A tryptophan sat in the middle of this binding site, on a strand where it was flanked by an aspartate on one side and by a leucine and an isoleucine on the other. The target was a PadR family transcriptional regulator from Draconibacterium, and the binder was a nanobody. Every structure and binding effect described here was predicted by computation, and none was measured.

Target sequence: MAKPISKSLMGATSMLMILSILKQKDSYGYEISKILFKESDGRIDWQAGSLYPILKKMEKQGLIKSDWLIEDNSRARRYYTILDKGLEKMDELREDWQLLCTILNKLLVNAGAEPITKE

Starting nanobody: QVQLVETGGGLVQAGGSLRLSCAASGSTSNIVAMGWFRQAPGKEREFVATIGSRGGSTYYADSVKGRFTISRDNGKNMVYLQMHSLKPEDTAIYYCAAARPLSGSSGDVDVYWGQGTQVTVSS

Structure prediction before any mutation:
Amino acid sequence: MAKPISKSLMGATSMLMILSILKQKDSYGYEISKILFKESDGRIDWQAGSLYPILKKMEKQGLIKSDWLIEDNSRARRYYTILDKGLEKMDELREDWQLLCTILNKLLVNAGAEPITKE
Amino acid sequence: QVQLVETGGGLVQAGGSLRLSCAASGSTSNIVAMGWFRQAPGKEREFVATIGSRGGSTYYADSVKGRFTISRDNGKNMVYLQMHSLKPEDTAIYYCAAARPLSGSSGDVDVYWGQGTQVTVSS
Repeated sequence: MAKPISKSLMGATSMLMILSILKQKDSYGYEISKILFKESDGRIDWQAGSLYPILKKMEKQGLIKSDWLIEDNSRARRYYTILDKGLEKMDELREDWQLLCTILNKLLVNAGAEPITKE
Repeated sequence: QVQLVETGGGLVQAGGSLRLSCAASGSTSNIVAMGWFRQAPGKEREFVATIGSRGGSTYYADSVKGRFTISRDNGKNMVYLQMHSLKPEDTAIYYCAAARPLSGSSGDVDVYWGQGTQVTVSS
């Protein structure tokens, strides 16, 4: 598909993306990575080694919790659920991102570049 | 090394109720999930219900939703399956399962199985 999103921008946005997915439904790591791959048309392709440390950090911070479930094919999966602190953090990150987009638009226009547009 | 022993199976008429119990022994300190599967004659073993250790998250096969309830005691070494409104198609050997992680929070797990208990639902 297309060029991957930069690693630094991914690092800054990963928590917001994961919280947004979990607000919609409880999910497990592989499913989260597949959702992001599909929603980004392949531009976000997280490997297990990248995703699970982020989930572990978020759980330690109290943003999400997890539980193991034994599923249809005798496989166990670790499901994640967003907590109230996670919802608050999601709102905080969304507001910060909106502010950054406003600031960047001003700087880009002053530099003679096209502003960031939201579709 | 986890040993699982199911009890509570038997013969019951359609519409009846049974409660299955499963006791875990051995290296049980790190069991993270328990569940029930069943196998009817000539069929593959199929999932019935599962329960996690932390928040008591539960998941059920569509065929048993609303009729079966899985529960776990606070000691985390017992799991129960309360069955109501039993149907002849629920006739099967019911197996208890337990999952224990091999390493870390996101690694592979071992799944341990009991010997099974027969449930027979007569029409």

Residues are numbered sequentially along each chain, without an antibody numbering scheme. In the starting model, the nanobody's CDR1 and CDR3 rested against that tryptophan, W68, while CDR2 hydrogen-bonded to the neighbouring target residues D67 and I70. Each design changed the nanobody and was compared with the best design so far.

S106P left predicted binding essentially unchanged. At this CDR3 position, serine and proline both lay against the target's Y52, so the hydroxyl appeared dispensable and a rigid ring acceptable. The starting design stayed in place.

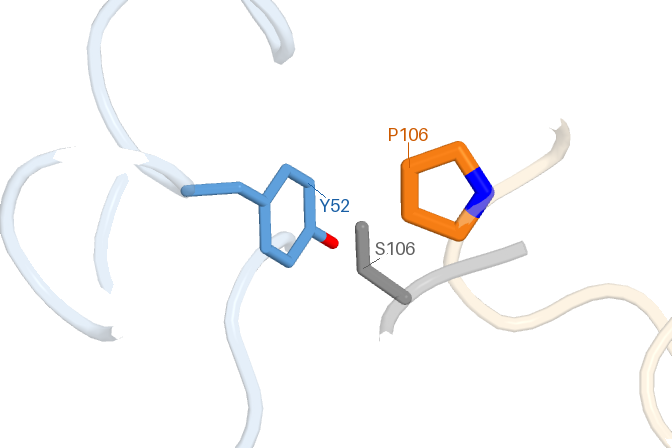
S106P beside target Y52, with the old side chain in gray, the new one in orange and the target in blue. Throughout, dashed lines are the polar contacts of just the one model drawn; the text follows the consensus of the predictions, so the two can differ.

S53L improved predicted binding and became the best design so far. The contacts did not explain why: the CDR2 serine had made a backbone hydrogen bond to the target's D67, whereas the leucine only grazed that residue.

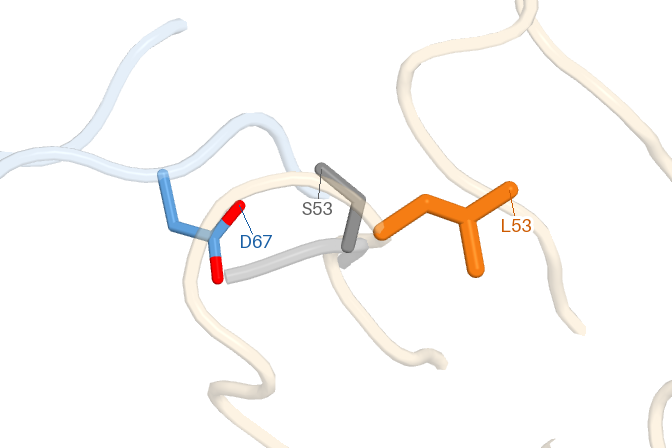
S53L next to target D67.

G52F+A97V ranked far lower, and the complex could not be modelled with confidence. The CDR2 glycine had sat just off target residues D67, W68 and L69, and the CDR3 alanine just off I70. Either position may have lacked room for a larger side chain.

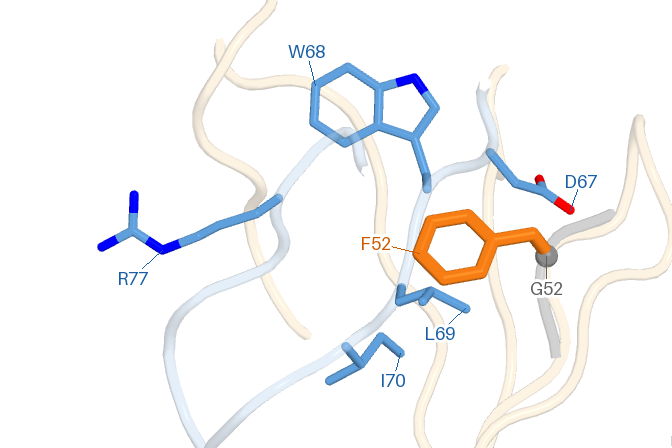
G52F overlaid on the earlier pose, with target D67, W68, L69, I70 and R77.

V32P+S105G reduced predicted binding and left the nanobody's placement uncertain. V32 in CDR1 had leaned on the target's W68, while S105 in CDR3 had no lasting contact. Proline may have distorted CDR1, though glycine could also have loosened CDR3.

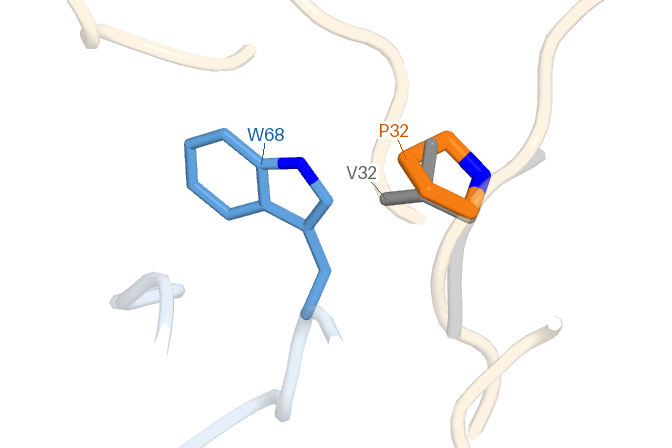
V32P beside target W68.

R54I+S106P ranked about level and was not kept. The CDR2 arginine had formed a salt bridge with the target's E59, but also sat near the like-charged R78. Isoleucine gave up both, brushing D67 and W68 instead, so the lost attraction and relieved repulsion may have cancelled. Position 106 traded a faint contact with target Y52 for one with W68.

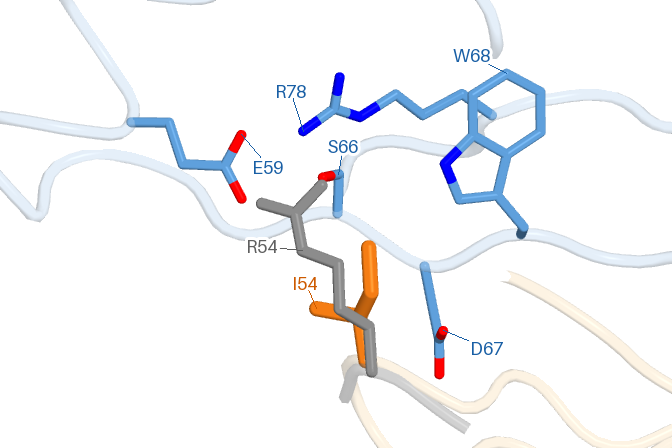
R54I among target E59, S66, D67, W68 and R78.

A33V+S106Q ranked lower, without a reliable binding geometry. The small CDR1 alanine had nestled against target W68, L69 and I70, where a branched valine might not fit. S106 had only skimmed Y52, but the glutamine's role could not be separated out.

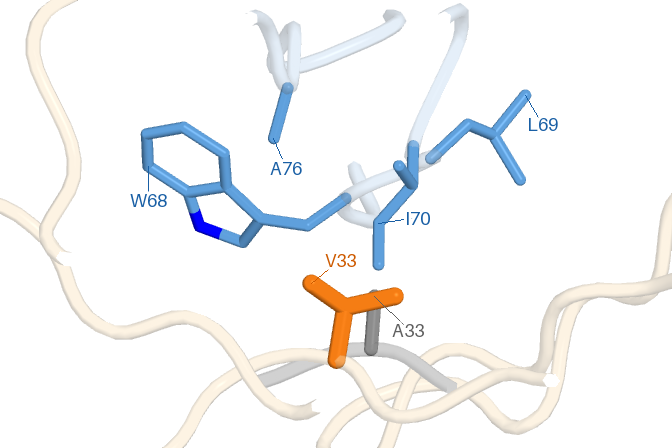
A33V with target W68, L69, I70 and A76.

With S29F+G55D+D110E+V111A, predicted binding fell sharply and no dependable pose emerged. Nanobody positions 29 and 110 had made no consistent contact. G55 in CDR2, however, had hydrogen-bonded through its backbone to the target's D67, and V111 in CDR3 had rested on S74. An aspartate near D67 could have been repelled, and alanine offered less surface than valine.

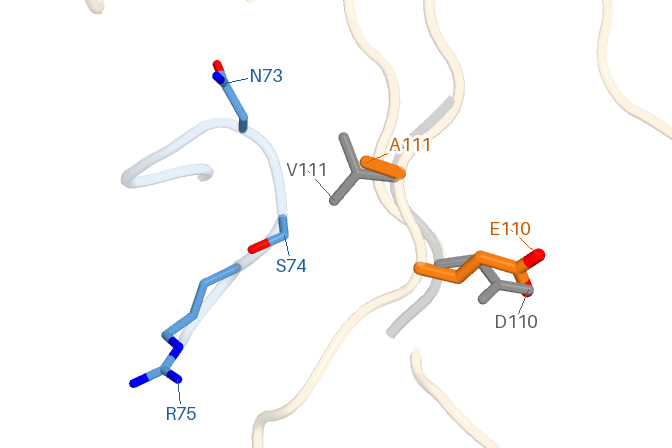
V111A and D110E overlaid on the earlier pose, with target N73, S74 and R75.

R54I+G55D+S106P+V111A also ranked much lower, with the pose again unresolved. Since R54I+S106P had been neutral, suspicion fell on G55D and V111A, both shared with the previous design. Combined with R54I, the aspartate turned a positive stretch of CDR2 negative near the target's acidic E59 and D67.

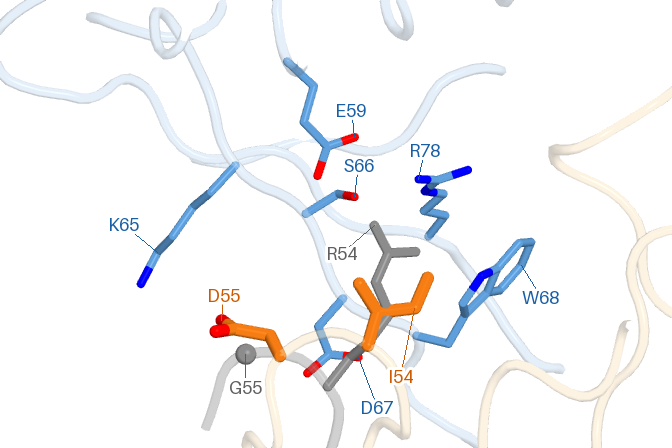
R54I and G55D among target E59, K65, S66, D67, W68 and R78.

T50I alone greatly reduced predicted binding, leaving no trustworthy model of the complex. This CDR2 threonine had touched the target's L69 and hydrogen-bonded to the backbone of I70. Isoleucine is larger and has no hydroxyl, which suggests that the spot needed a small polar group despite its hydrophobic neighbours.

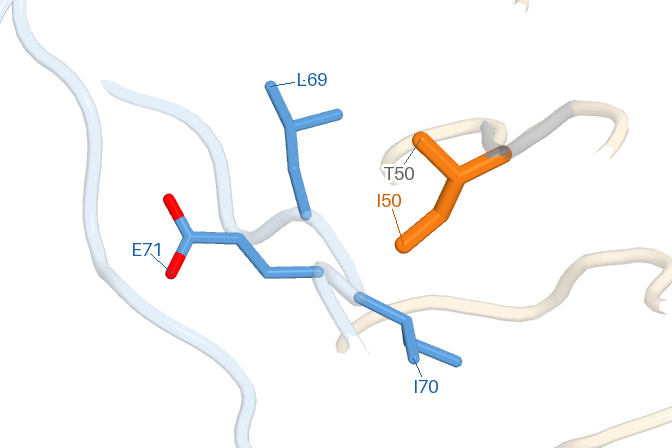
T50I overlaid on the earlier pose, with target L69, I70 and E71.

R54I+G55R+P101L+V111I improved predicted binding, and all four substitutions were carried forward. The arginine in effect moved one step along CDR2. R55 took over the salt bridge with the target's E59, lay along K65 and hydrogen-bonded to the backbone of S66, without R54's closeness to R78. I54 met W68, and both new CDR2 residues made backbone hydrogen bonds to D67.

In CDR3, L101 reached the target's W68 where proline had made no regular contact, while I111 touched S74 more lightly than valine had. Better charge placement and more hydrophobic cover for the tryptophan were both plausible contributors.

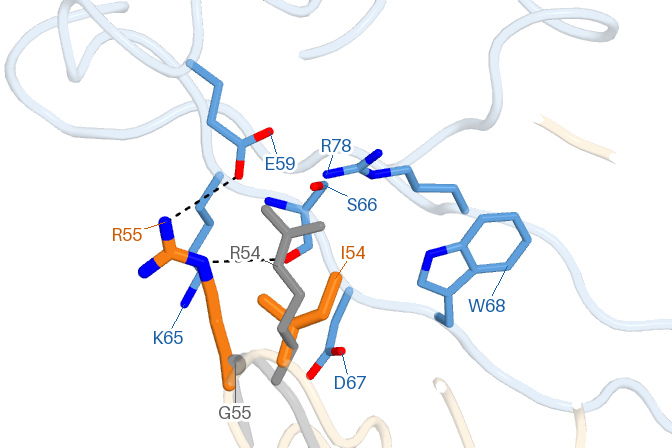
R54I and G55R among target E59, K65, S66, D67, W68 and R78.

S106P+G107D ranked higher and became the best design so far. S106 had by now drifted off the target, and G107 only grazed W68. Both replacements pressed against the target's Y52, and D107 also hydrogen-bonded to it, as suits a carboxylate beside a tyrosine. CDR2 gained contacts with D67 too. The proline's earlier neutrality pointed to the aspartate, or to the pair acting together.

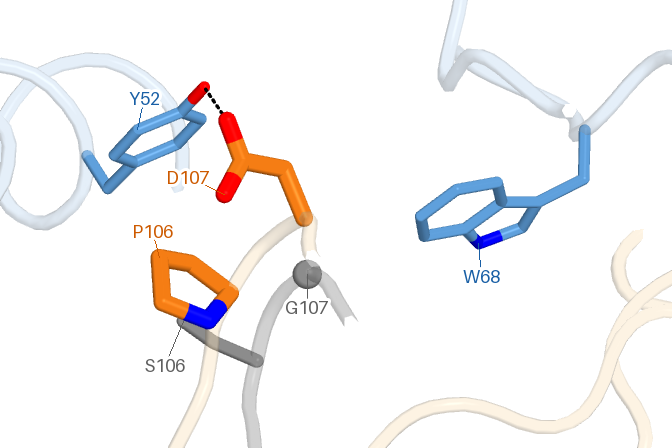
G107D and S106P with target Y52 and W68.

Predicted binding dropped with R55G+D107G, which restored two original glycines. Position 55 kept its backbone hydrogen bond to the target's D67 but lost E59, K65 and S66, and position 107 let go of Y52. The nanobody's L53 and I54 also lost contacts, although A33 gained one with L69. At least one of the two charged side chains appeared to matter.

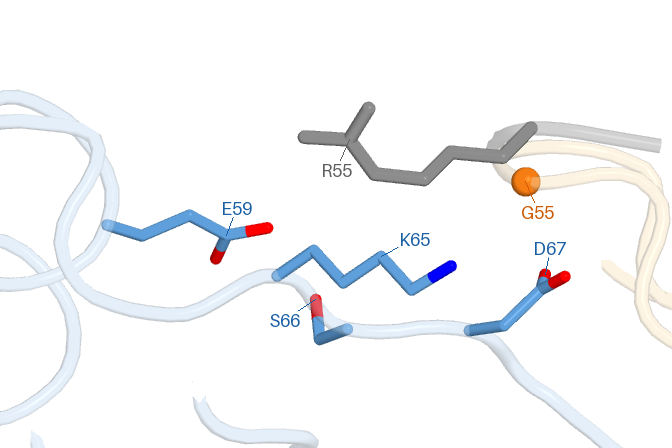
R55G with target E59, K65, S66 and D67.

V32T+I54W+P106L+I111N ranked far lower and could not be placed with confidence. It disturbed four contacts at once: V32 and I54 against the target's W68, P106 against Y52 and I111 against S74. Two hydrophobic side chains became polar and two grew bulkier, so no single cause stood out.

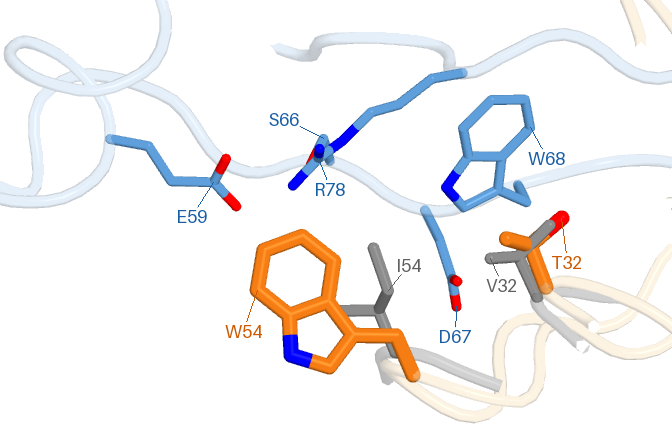
I54W and V32T overlaid on the earlier pose, with target E59, S66, D67, W68 and R78.

I54D+R55N caused a large loss in predicted binding. D54 found a salt bridge with the target's R78 but gave up isoleucine's contacts with D67 and W68, and N55 came only loosely near E59, S66 and R78. The nanobody shifted, and although I111 reached target I70, A33 lost its hold on that residue and T50 lost both L69 and its hydrogen bond. The new salt bridge apparently could not make up for the rest.

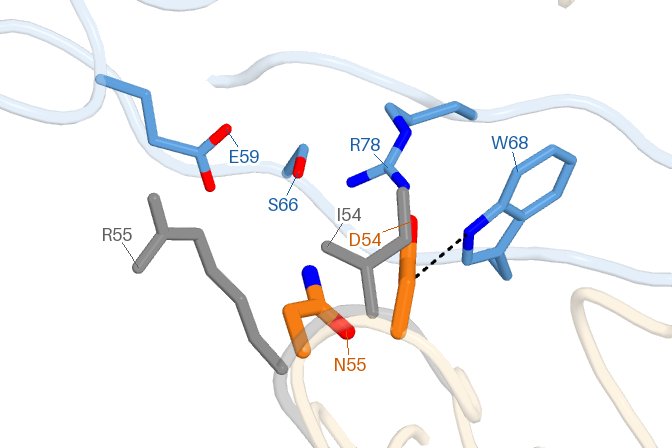
R55N and I54D with target E59, S66, W68 and R78, the old binder overlaid on the new pose.

T50V+I51L ranked lower. Valine, nearly threonine's shape, still touched the target's L69 and I70 but could not hydrogen-bond to the I70 backbone. Its CDR2 neighbour at 51 lost only a marginal contact with W68. Alongside T50I, this suggested that the hydroxyl mattered, though I51L may have contributed.

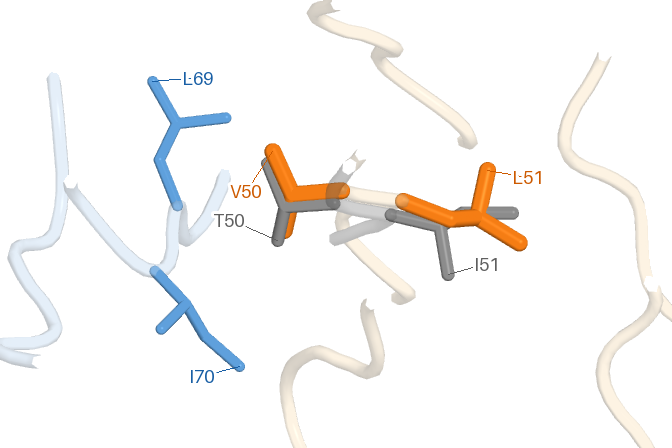
T50V and I51L with target L69 and I70.

S57T+D108E improved predicted binding, and both substitutions were kept. In CDR2, threonine preserved serine's close fit and hydrogen bonds to the target's D67, while neither acid at CDR3 position 108 made a stable contact. The contacts left the gain unexplained.

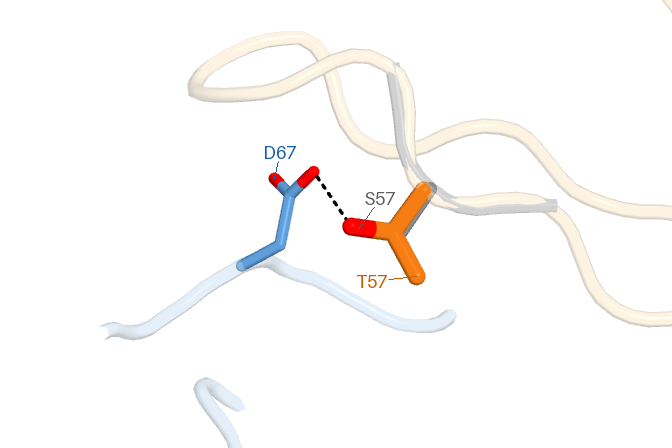
S57T next to target D67.

A33F+G52N+L53N+D107I strongly reduced predicted binding, and no credible pose remained. It enlarged the nanobody's A33 and G52, both small residues close to the target's W68, and replaced L53, whose backbone had bonded to D67. Isoleucine also could not make D107's hydrogen bond to target Y52. Crowding, the lost bond or both may have been responsible.

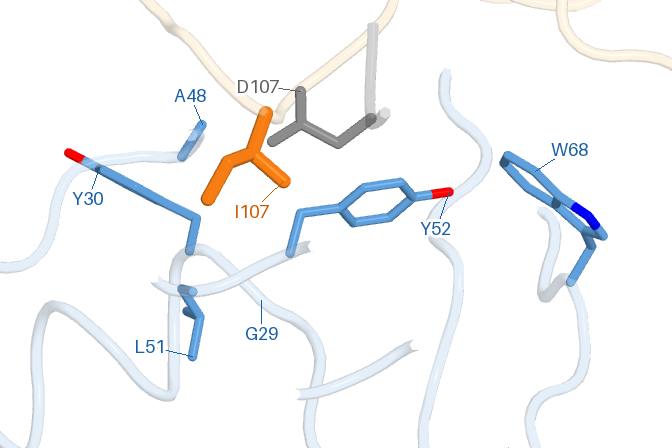
D107I with target G29, Y30, A48, L51, Y52 and W68.

The best design overall was the one that added S57T+D108E, and it carried S53L+R54I+G55R+S57T+P101L+S106P+G107D+D108E+V111I in all. It ranked far higher than the start, with moderate confidence in its predicted interface.

Final nanobody: QVQLVETGGGLVQAGGSLRLSCAASGSTSNIVAMGWFRQAPGKEREFVATIGLIRGTTYYADSVKGRFTISRDNGKNMVYLQMHSLKPEDTAIYYCAAARLLSGSPDEVDIYWGQGTQVTVSS

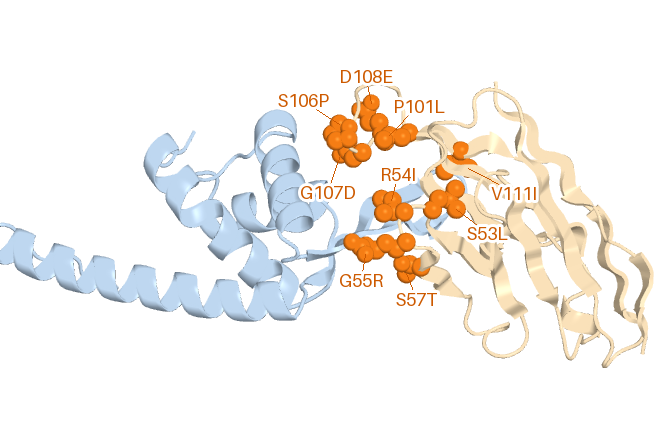
The final complex, with the target in pale blue, the nanobody in pale orange and the changed side chains as orange spheres.

The predictions favored a binder that surrounds the target's W68 with modest hydrophobic side chains, here V32, A33, I54, L101 and V109, and covers I70 with A33, F37 and A99. They favored hydrogen bonds from the CDR2 backbone and T57 to the target's D67, and a threonine at binder position 50 to reach the I70 backbone. At the edges, the preferred designs offered R55 to the target's E59, and P106 and D107 to its Y52.

The clearest thing to avoid was a hydrophobic replacement for the binder's T50. Designs with larger residues at its positions 33 or 52, or aspartate at 54 or 55, also ranked lower, although those substitutions always came with others.